Target, myelin P2 protein: MSNKFLGTWKLVSSENFDDYMKALGVGLATRKLGNLAKPRVIISKKGDVITIRTESTFKNTEISFKLGQEFEETTADSRKTKSIVTLSRGSLNQVQKWDGKETTIKRKLVDGKMVEECKMKGVVCTRIYEKV

Starting binder: SEELSEEERRERFREYLDGYRRAAKYSREILEYMRENRGKLSEEEVEENLRVLRILGREQVRAIRAMIAILRSQ

Structure prediction before any mutation:
Amino acid sequence: MSNKFLGTWKLVSSENFDDYMKALGVGLATRKLGNLAKPRVIISKKGDVITIRTESTFKNTEISFKLGQEFEETTADSRKTKSIVTLSRGSLNQVQKWDGKETTIKRKLVDGKMVEECKMKGVVCTRIYEKV
Amino acid sequence: SEELSEEERRERFREYLDGYRRAAKYSREILEYMRENRGKLSEEEVEENLRVLRILGREQVRAIRAMIAILRSQ
Repeated sequence: MSNKFLGTWKLVSSENFDDYMKALGVGLATRKLGNLAKPRVIISKKGDVITIRTESTFKNTEISFKLGQEFEETTADSRKTKSIVTLSRGSLNQVQKWDGKETTIKRKLVDGKMVEECKMKGVVCTRIYEKV
Repeated sequence: SEELSEEERRERFREYLDGYRRAAKYSREILEYMRENRGKLSEEEVEENLRVLRILGREQVRAIRAMIAILRSQ
């Protein structure tokens, strides 16, 4: 994995996150919290295990995984998913599957920023992070 | 403790005020939604809405306390 993903990242822009959450089936009140939050994303690695921790004043989540190996995840919006993360062409590509549905979260580095692209049912959300 | 410039104090105050206003706006919107859908929400949905309202209330208090602290530091 590229060492350039490792570190602490703060959210600096977000587009279409409300629509993405709506497509996931997130209720109105919880979407309001999501839209208010300005999380930090902390990416670390120990051996072959990658950990992505998301911290905000409202909620903290954490996933730990090995690339290419399926793991169980409980998301911030309480979905229980079968998830896999792969590395392809410099992008970390996460797929979450639950109840016959699928969403993808792609993270890539552009000009020293982390661009997170979330897709669900034709909805595309873009969130941009800067390294702290 | 480290002193902030007048400009830094104004900027931090505005940021807390904006955060307070957004949390208050979302709280009102959630309450209006619950009123409009009275009798149509499951117990689970009601509890989730109440949980979020409590979180937003705590954020509003936090913002007010931070703003008061800035005003006192003048």

All structures and changes in binding described here are computed predictions, not measurements.

## Candidate 1: Y26I+R51H

The starting binder is the first reference. Its Tyr26, on helix 1, lies against target Lys32 and Leu36, while Arg51, on helix 2, only grazes target Thr30. On this prediction, Y26I+R51H would make binding about the same, so the reference stays.

Ile26 keeps both partners, and His51 has no lasting target contact. Binder Arg22 loses its hydrogen bond to the target's Asn35 backbone, and binder Ile30 loses contact with target Lys32. An aliphatic side chain seems able to do much of the ring's packing.

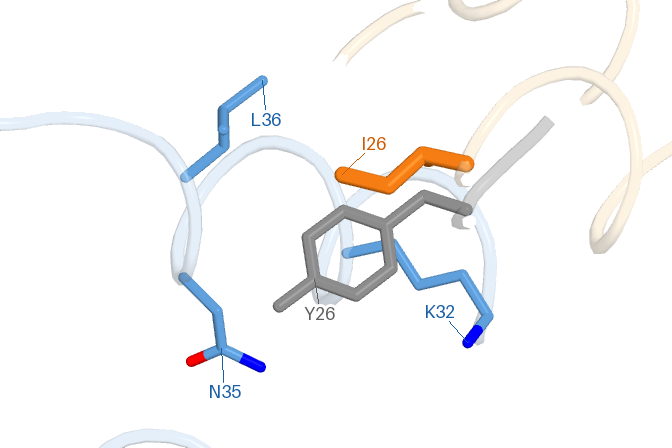
Y26I, with the old side chain in gray, the new one in orange, and target Lys32, Asn35 and Leu36 in blue. The close-ups each come from a single predicted structure, whose polar contacts are dashed; a bond that most other predictions lack is treated as absent in the text.

## Candidate 2: E48D+E59R

On binder helix 2, Glu48 hydrogen-bonds to target Thr30, and Glu59 rests on Phe58 in a target loop. Adding E48D+E59R to the binder should make binding weaker.

Arg59 keeps target Phe58, reaches Leu36 and hydrogen-bonds to Thr57, but Asp48 falls out of contact. Aspartate may be too short to reach Thr30, although the arginine could also contribute to the loss.

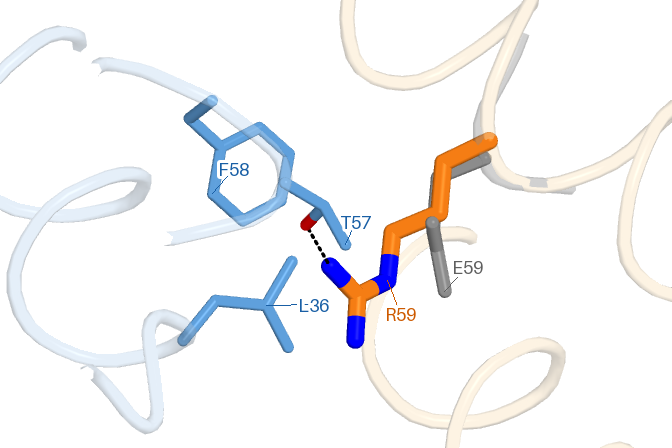
E59R beside target Leu36, Thr57 and Phe58.

## Candidate 3: N49H+R51Q+E59R

Binder Asn49 and Arg51 lightly touch target Ala29 and Thr30 respectively, and Glu59 meets target Phe58. Taken as a set, N49H+R51Q+E59R appears to disfavor predicted binding strongly.

His49 settles against Ala29, and Gln51 makes no stable contact. Arg59 again reaches target Leu36 and Thr57 but leaves Phe58, while binder Arg22 loses its backbone hydrogen bond. The new contacts may be worth less than those given up.

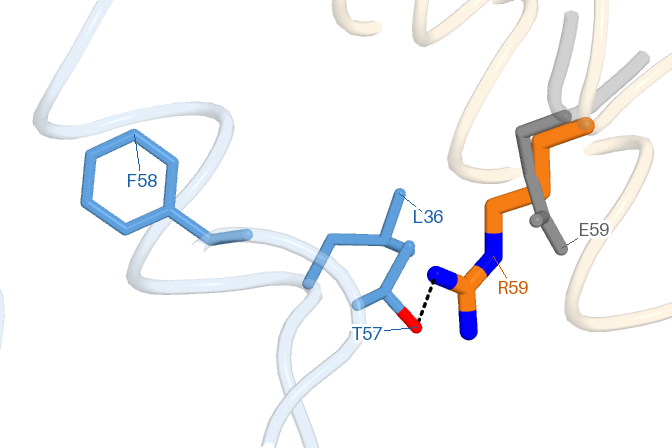
E59R in this candidate, with target Leu36, Thr57 and Phe58.

## Candidate 4: L31R

Leu31, on binder helix 1, has no regular partner on the target. On this prediction, L31R would make binding essentially no different, and it is not kept.

Arg31 also stays clear of the target, which probably explains why a large change in chemistry matters so little.

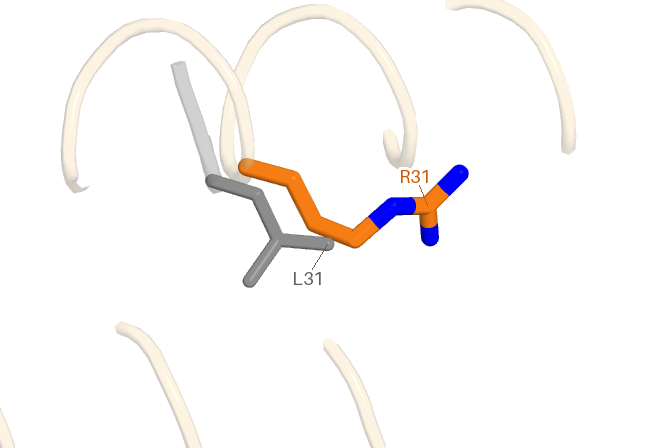
L31R, with no target residue near enough to draw.

## Candidate 5: R22Y+N49T+V52W

Binder Arg22 hydrogen-bonds to the target's Asn35 backbone and leans on its Leu36. Binder Val52 sits against target Ala29 and Leu33, with Asn49 just brushing Ala29. Adding R22Y+N49T+V52W should make predicted binding much weaker.

The binder can no longer be placed reliably, so there are no new contacts to read. Tryptophan may be too large to fit against the target helix, but the other mutations could share the blame.

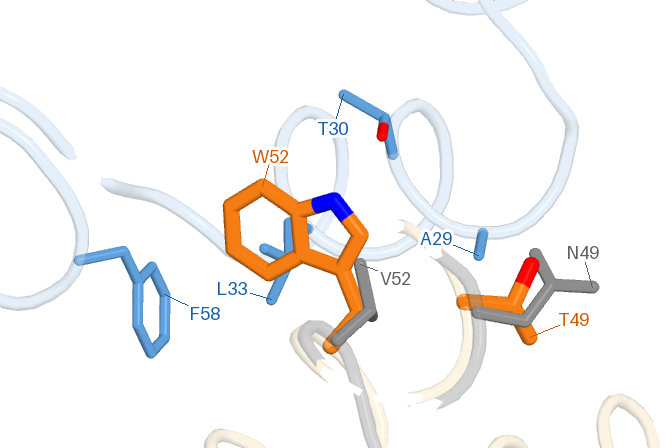
V52W and N49T laid onto the reference pose, with target Ala29, Thr30, Leu33 and Phe58.

## Candidate 6: Y26H+N49W+V52W

Binder Tyr26 covers target Lys32 and Leu36, Asn49 skims target Ala29, and Val52 meets target Ala29 and Leu33. Taken together, Y26H+N49W+V52W appears to disfavor modelled binding strongly.

Again no dependable complex emerges. Two tryptophans a helical turn apart could crowd the surface around Ala29, and histidine offers less nonpolar area than tyrosine.

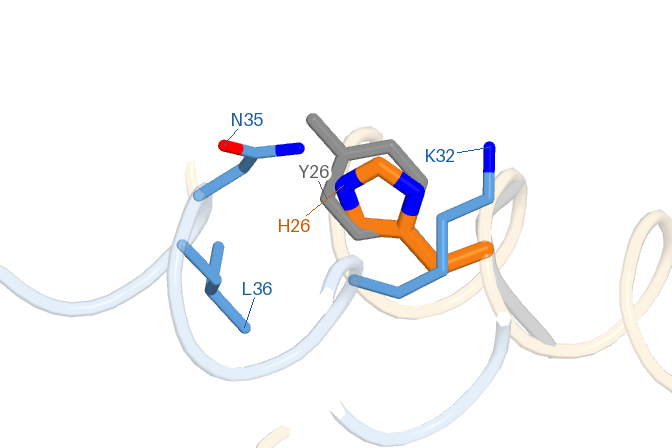
Y26H overlaid on the reference pose, with target Lys32, Asn35 and Leu36.

## Candidate 7: E29K

Glu29, on binder helix 1, lies along target Lys32 and forms a salt bridge with it. On this prediction, E29K would make binding far weaker.

Lys29 hardly reaches Lys32, and binder Arg22 loses its hydrogen bond to target Asn35. The likely cause is that an attractive pair of charges becomes a repulsive one. Because the mutation comes alone, the loss can be assigned to this position.

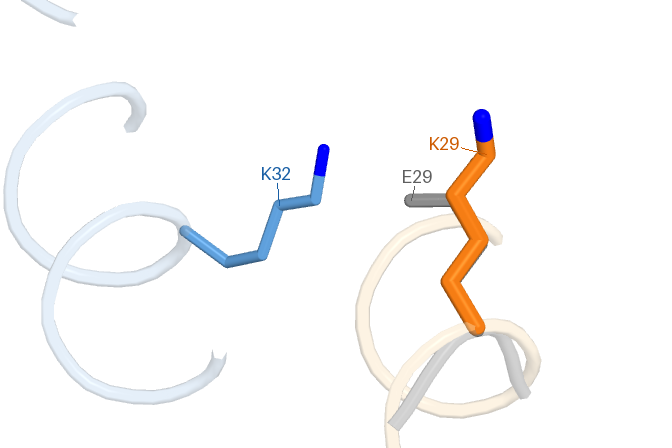
E29K next to target Lys32.

## Candidate 8: R22Y+E48L

Binder Arg22 hydrogen-bonds to the target's Asn35 backbone and touches its Leu36, while binder Glu48 hydrogen-bonds to target Thr30. Adding R22Y+E48L is expected to make binding much weaker.

Both hydrogen bonds disappear. Tyr22 only grazes Leu36, and Leu48 only grazes Thr30. Leucine's side chain cannot hydrogen-bond, and tyrosine lacks arginine's flexible reach, so the pair seems to give up polar anchors for very little packing.

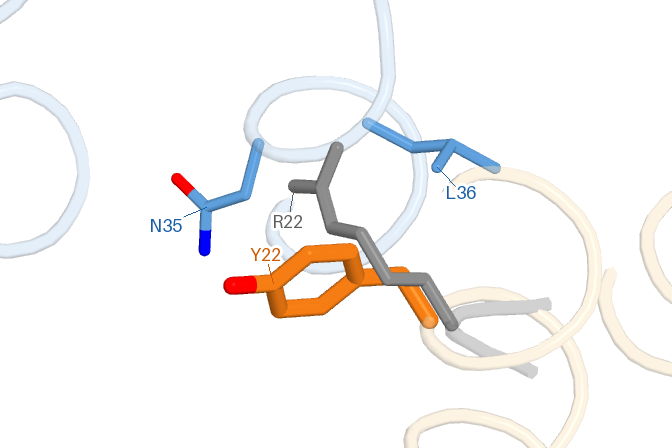
R22Y with target Asn35 and Leu36.

## Candidate 9: G19Q

Gly19, on binder helix 1, has no side chain and no lasting target contact. Taken on its own, G19Q appears to favor binding in the prediction, and this candidate becomes the reference.

Gln19 reaches target Leu36, although binder Leu56 loses contact with target Leu33. The gain plausibly comes from extending the interface along helix 1. Replacing a flexible glycine may also steady that helix.

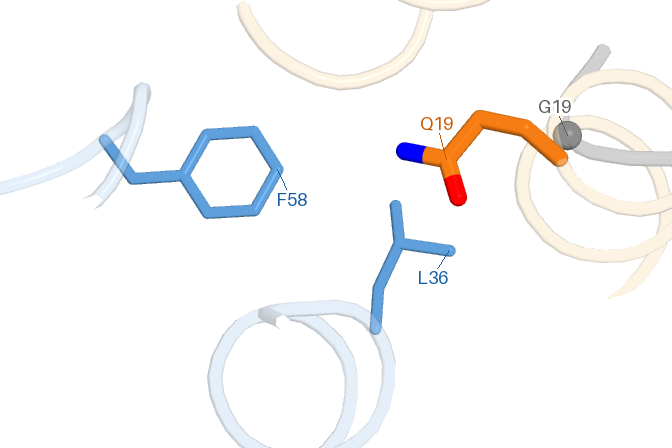
G19Q with target Leu36 and Phe58.

## Candidate 10: E29L+V52L

In the new reference, binder Glu29 still pairs with target Lys32, and Val52 still sits on target Ala29 and Leu33. On this prediction, E29L+V52L would make binding far weaker.

The binder's placement becomes uncertain. Leu29 cannot form the salt bridge, and Leu52 may be too long for valine's space, but the two effects cannot be separated.

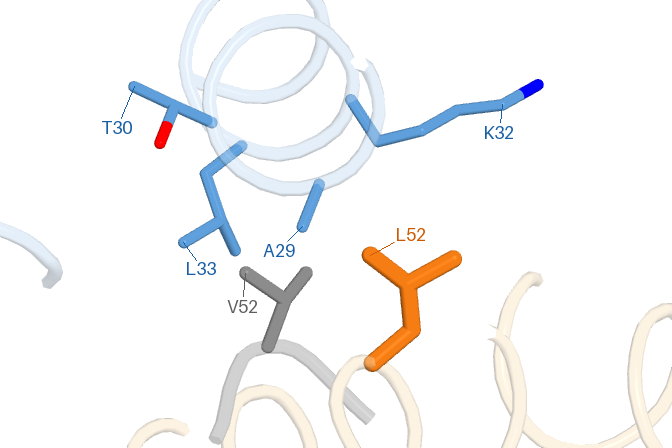
V52L with target Ala29, Thr30, Lys32 and Leu33.

## Candidate 11: E29Q+V52R+E59Q

Binder Glu29 bridges to target Lys32, and Val52 contacts target Ala29 and Leu33. In this reference, Glu59 hydrogen-bonds to target Thr57 as well as touching Phe58. Adding E29Q+V52R+E59Q should make computed binding much weaker.

No trustworthy binding mode results. Gln29 lacks the charge for a salt bridge, and Arg52 would bring a long, charged side chain onto a nonpolar patch. Either could be costly, and the part Gln59 plays is unknown.

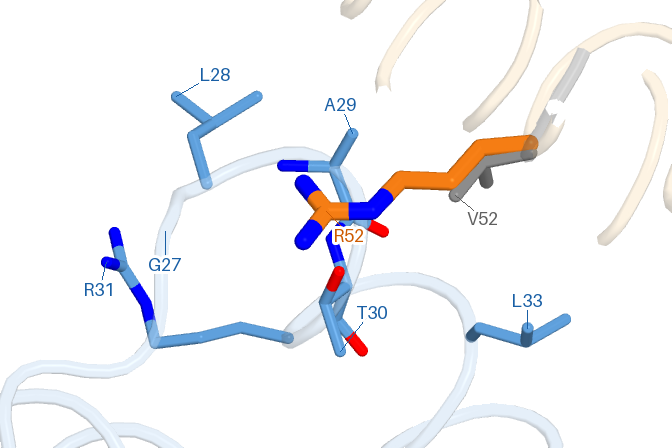
V52R laid onto the reference pose, with nearby target residues including Ala29, Thr30 and Leu33.

## Candidate 12: E29H+Y33F+E59F

Binder Glu29 pairs with target Lys32, Tyr33 rests on target Leu28, and Glu59 engages target Thr57 and Phe58. Taken as a set, E29H+Y33F+E59F appears to disfavor predicted binding.

His29 and Phe33 keep only marginal contact with their partners. Phe59 lies against target Leu36, Thr57 and Phe58, without the hydrogen bond. Binder Leu56 regains target Leu33, while binder Gln19 leaves Leu36. The added nonpolar contact probably fails to repay the lost polar interactions.

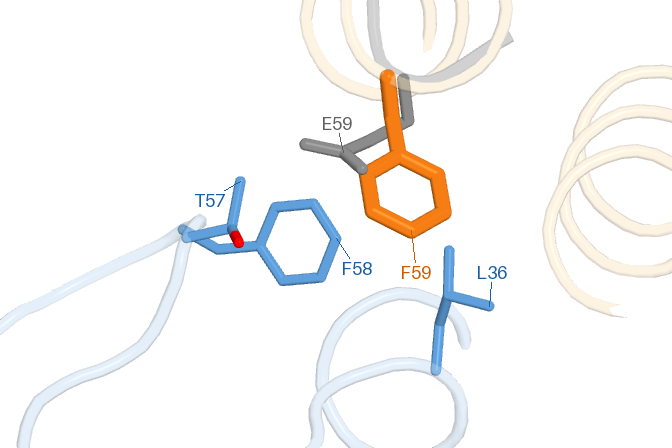
E59F with target Leu36, Thr57 and Phe58.

## Candidate 13: A24V+Y33H+I55M

Binder Ala24 has no stable target contact, Tyr33 meets target Leu28, and Ile55 lies against target Leu33 and Phe58. On this prediction, A24V+Y33H+I55M would make binding stronger, and all three mutations join G19Q in the reference.

Met55 keeps both partners, His33 scarcely touches Leu28, and Val24 stays off the target. Binder Gln19 gains a hydrogen bond to the target's Leu36 backbone, and binder Leu56 returns to Leu33. Flexible, unbranched methionine may let the helices seat better, though no mutation can be credited alone.

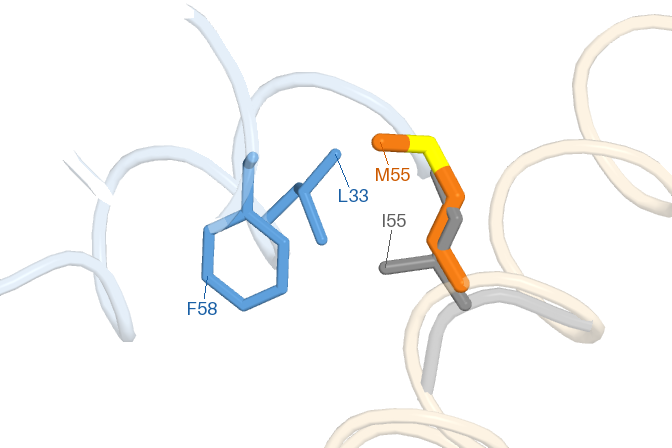
I55M with target Leu33 and Phe58.

## Candidate 14: N49L+M55F

Binder Asn49 just reaches target Ala29, and Met55 contacts target Leu33 and Phe58. Adding N49L+M55F should make predicted binding much weaker.

The modelled complex is too uncertain to interpret. A rigid ring may not fit where isoleucine and methionine do, or leucine may be poorly suited to position 49.

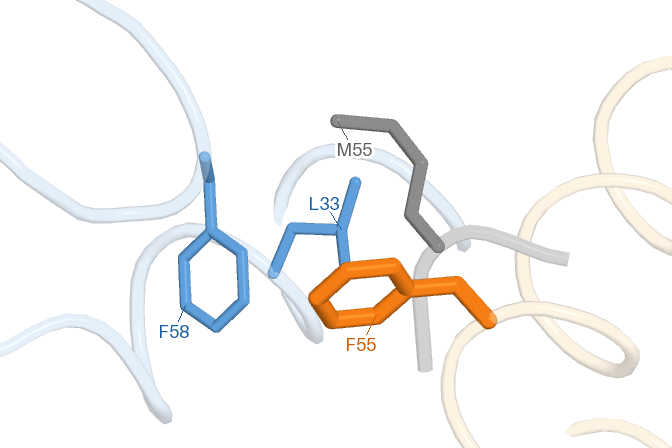
M55F with target Leu33 and Phe58.

## Candidate 15: Q19F+V52L

Binder Gln19 touches target Leu36 and hydrogen-bonds to its backbone, while Val52 rests on target Ala29 and Leu33. Taken as a pair, Q19F+V52L appears to disfavor computed binding strongly.

The binder finds no convincing position on the target. Phenylalanine cannot supply glutamine's hydrogen bond. V52L also appears in candidate 10, with the same result, which suggests there is little spare room at position 52.

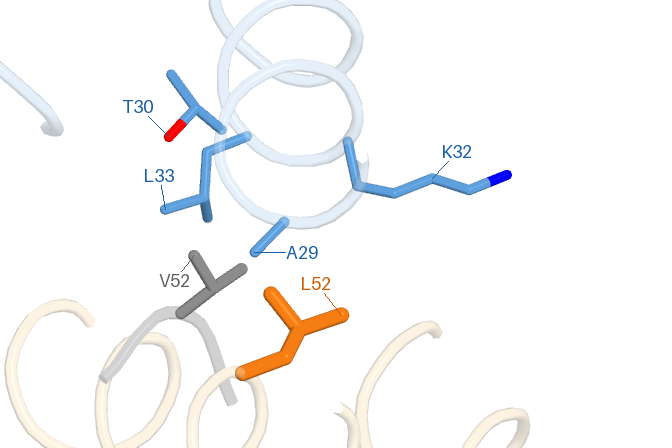
V52L in this candidate, with target Ala29, Thr30, Lys32 and Leu33.

## Candidate 16: E47R+A63L

Glu47 and Ala63, both on binder helix 2, make no lasting contact with the target. On this prediction, E47R+A63L would make binding stronger, and both mutations are kept.

Neither new side chain contacts the target consistently. Elsewhere, binder Gln19 shifts its packing from target Leu36 to Lys38, and binder Glu59 adds packing against target Thr57. The contacts do not clearly explain the gain, which may be indirect.

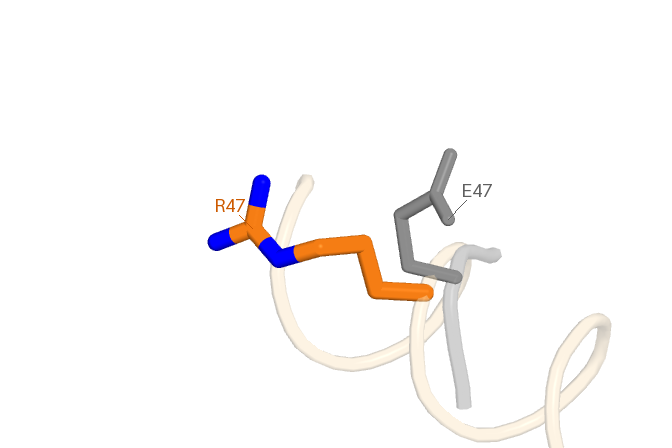
E47R, with no target residue near enough to draw.

## Final design

The best design is candidate 16, which carries G19Q+A24V+Y33H+E47R+I55M+A63L and is predicted to bind far better than the starting binder.

Final sequence: SEELSEEERRERFREYLDQYRRAVKYSREILEHMRENRGKLSEEEVRENLRVLRMLGREQVRLIRAMIAILRSQ

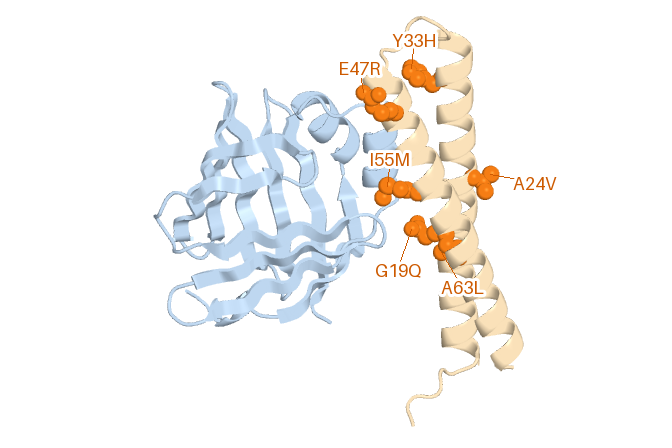
The final complex, with the target in pale blue, the binder in pale orange and side chains changed from the start as orange spheres.

## What the target wants

On binder helix 1, the predictions favor polar anchors around a packed center. Glu29 supplies a negative charge opposite target Lys32, while the long side chains of Gln19 and Arg22 hydrogen-bond to the target backbone at Leu36 and Asn35. Binder Tyr26 and Ile30 cover the target helix from Ala29 to Leu36. Single mutations support the choices at positions 19 and 29, and tyrosine at binder position 33 seems dispensable.

On helix 2, they favor aliphatic side chains against target Ala29, Leu33 and Phe58: a compact Val52, with Met55 and Leu56 beside it. Binder Glu48 and Glu59 flank this patch and hydrogen-bond to target Thr30 and Thr57.

The clearest thing to avoid is a positive charge at binder position 29. The predictions also disfavor candidates that enlarge Val52, put a ring at position 55, or replace Arg22, Glu48, Asn49 or Glu59, although each of these changes appears only alongside other mutations.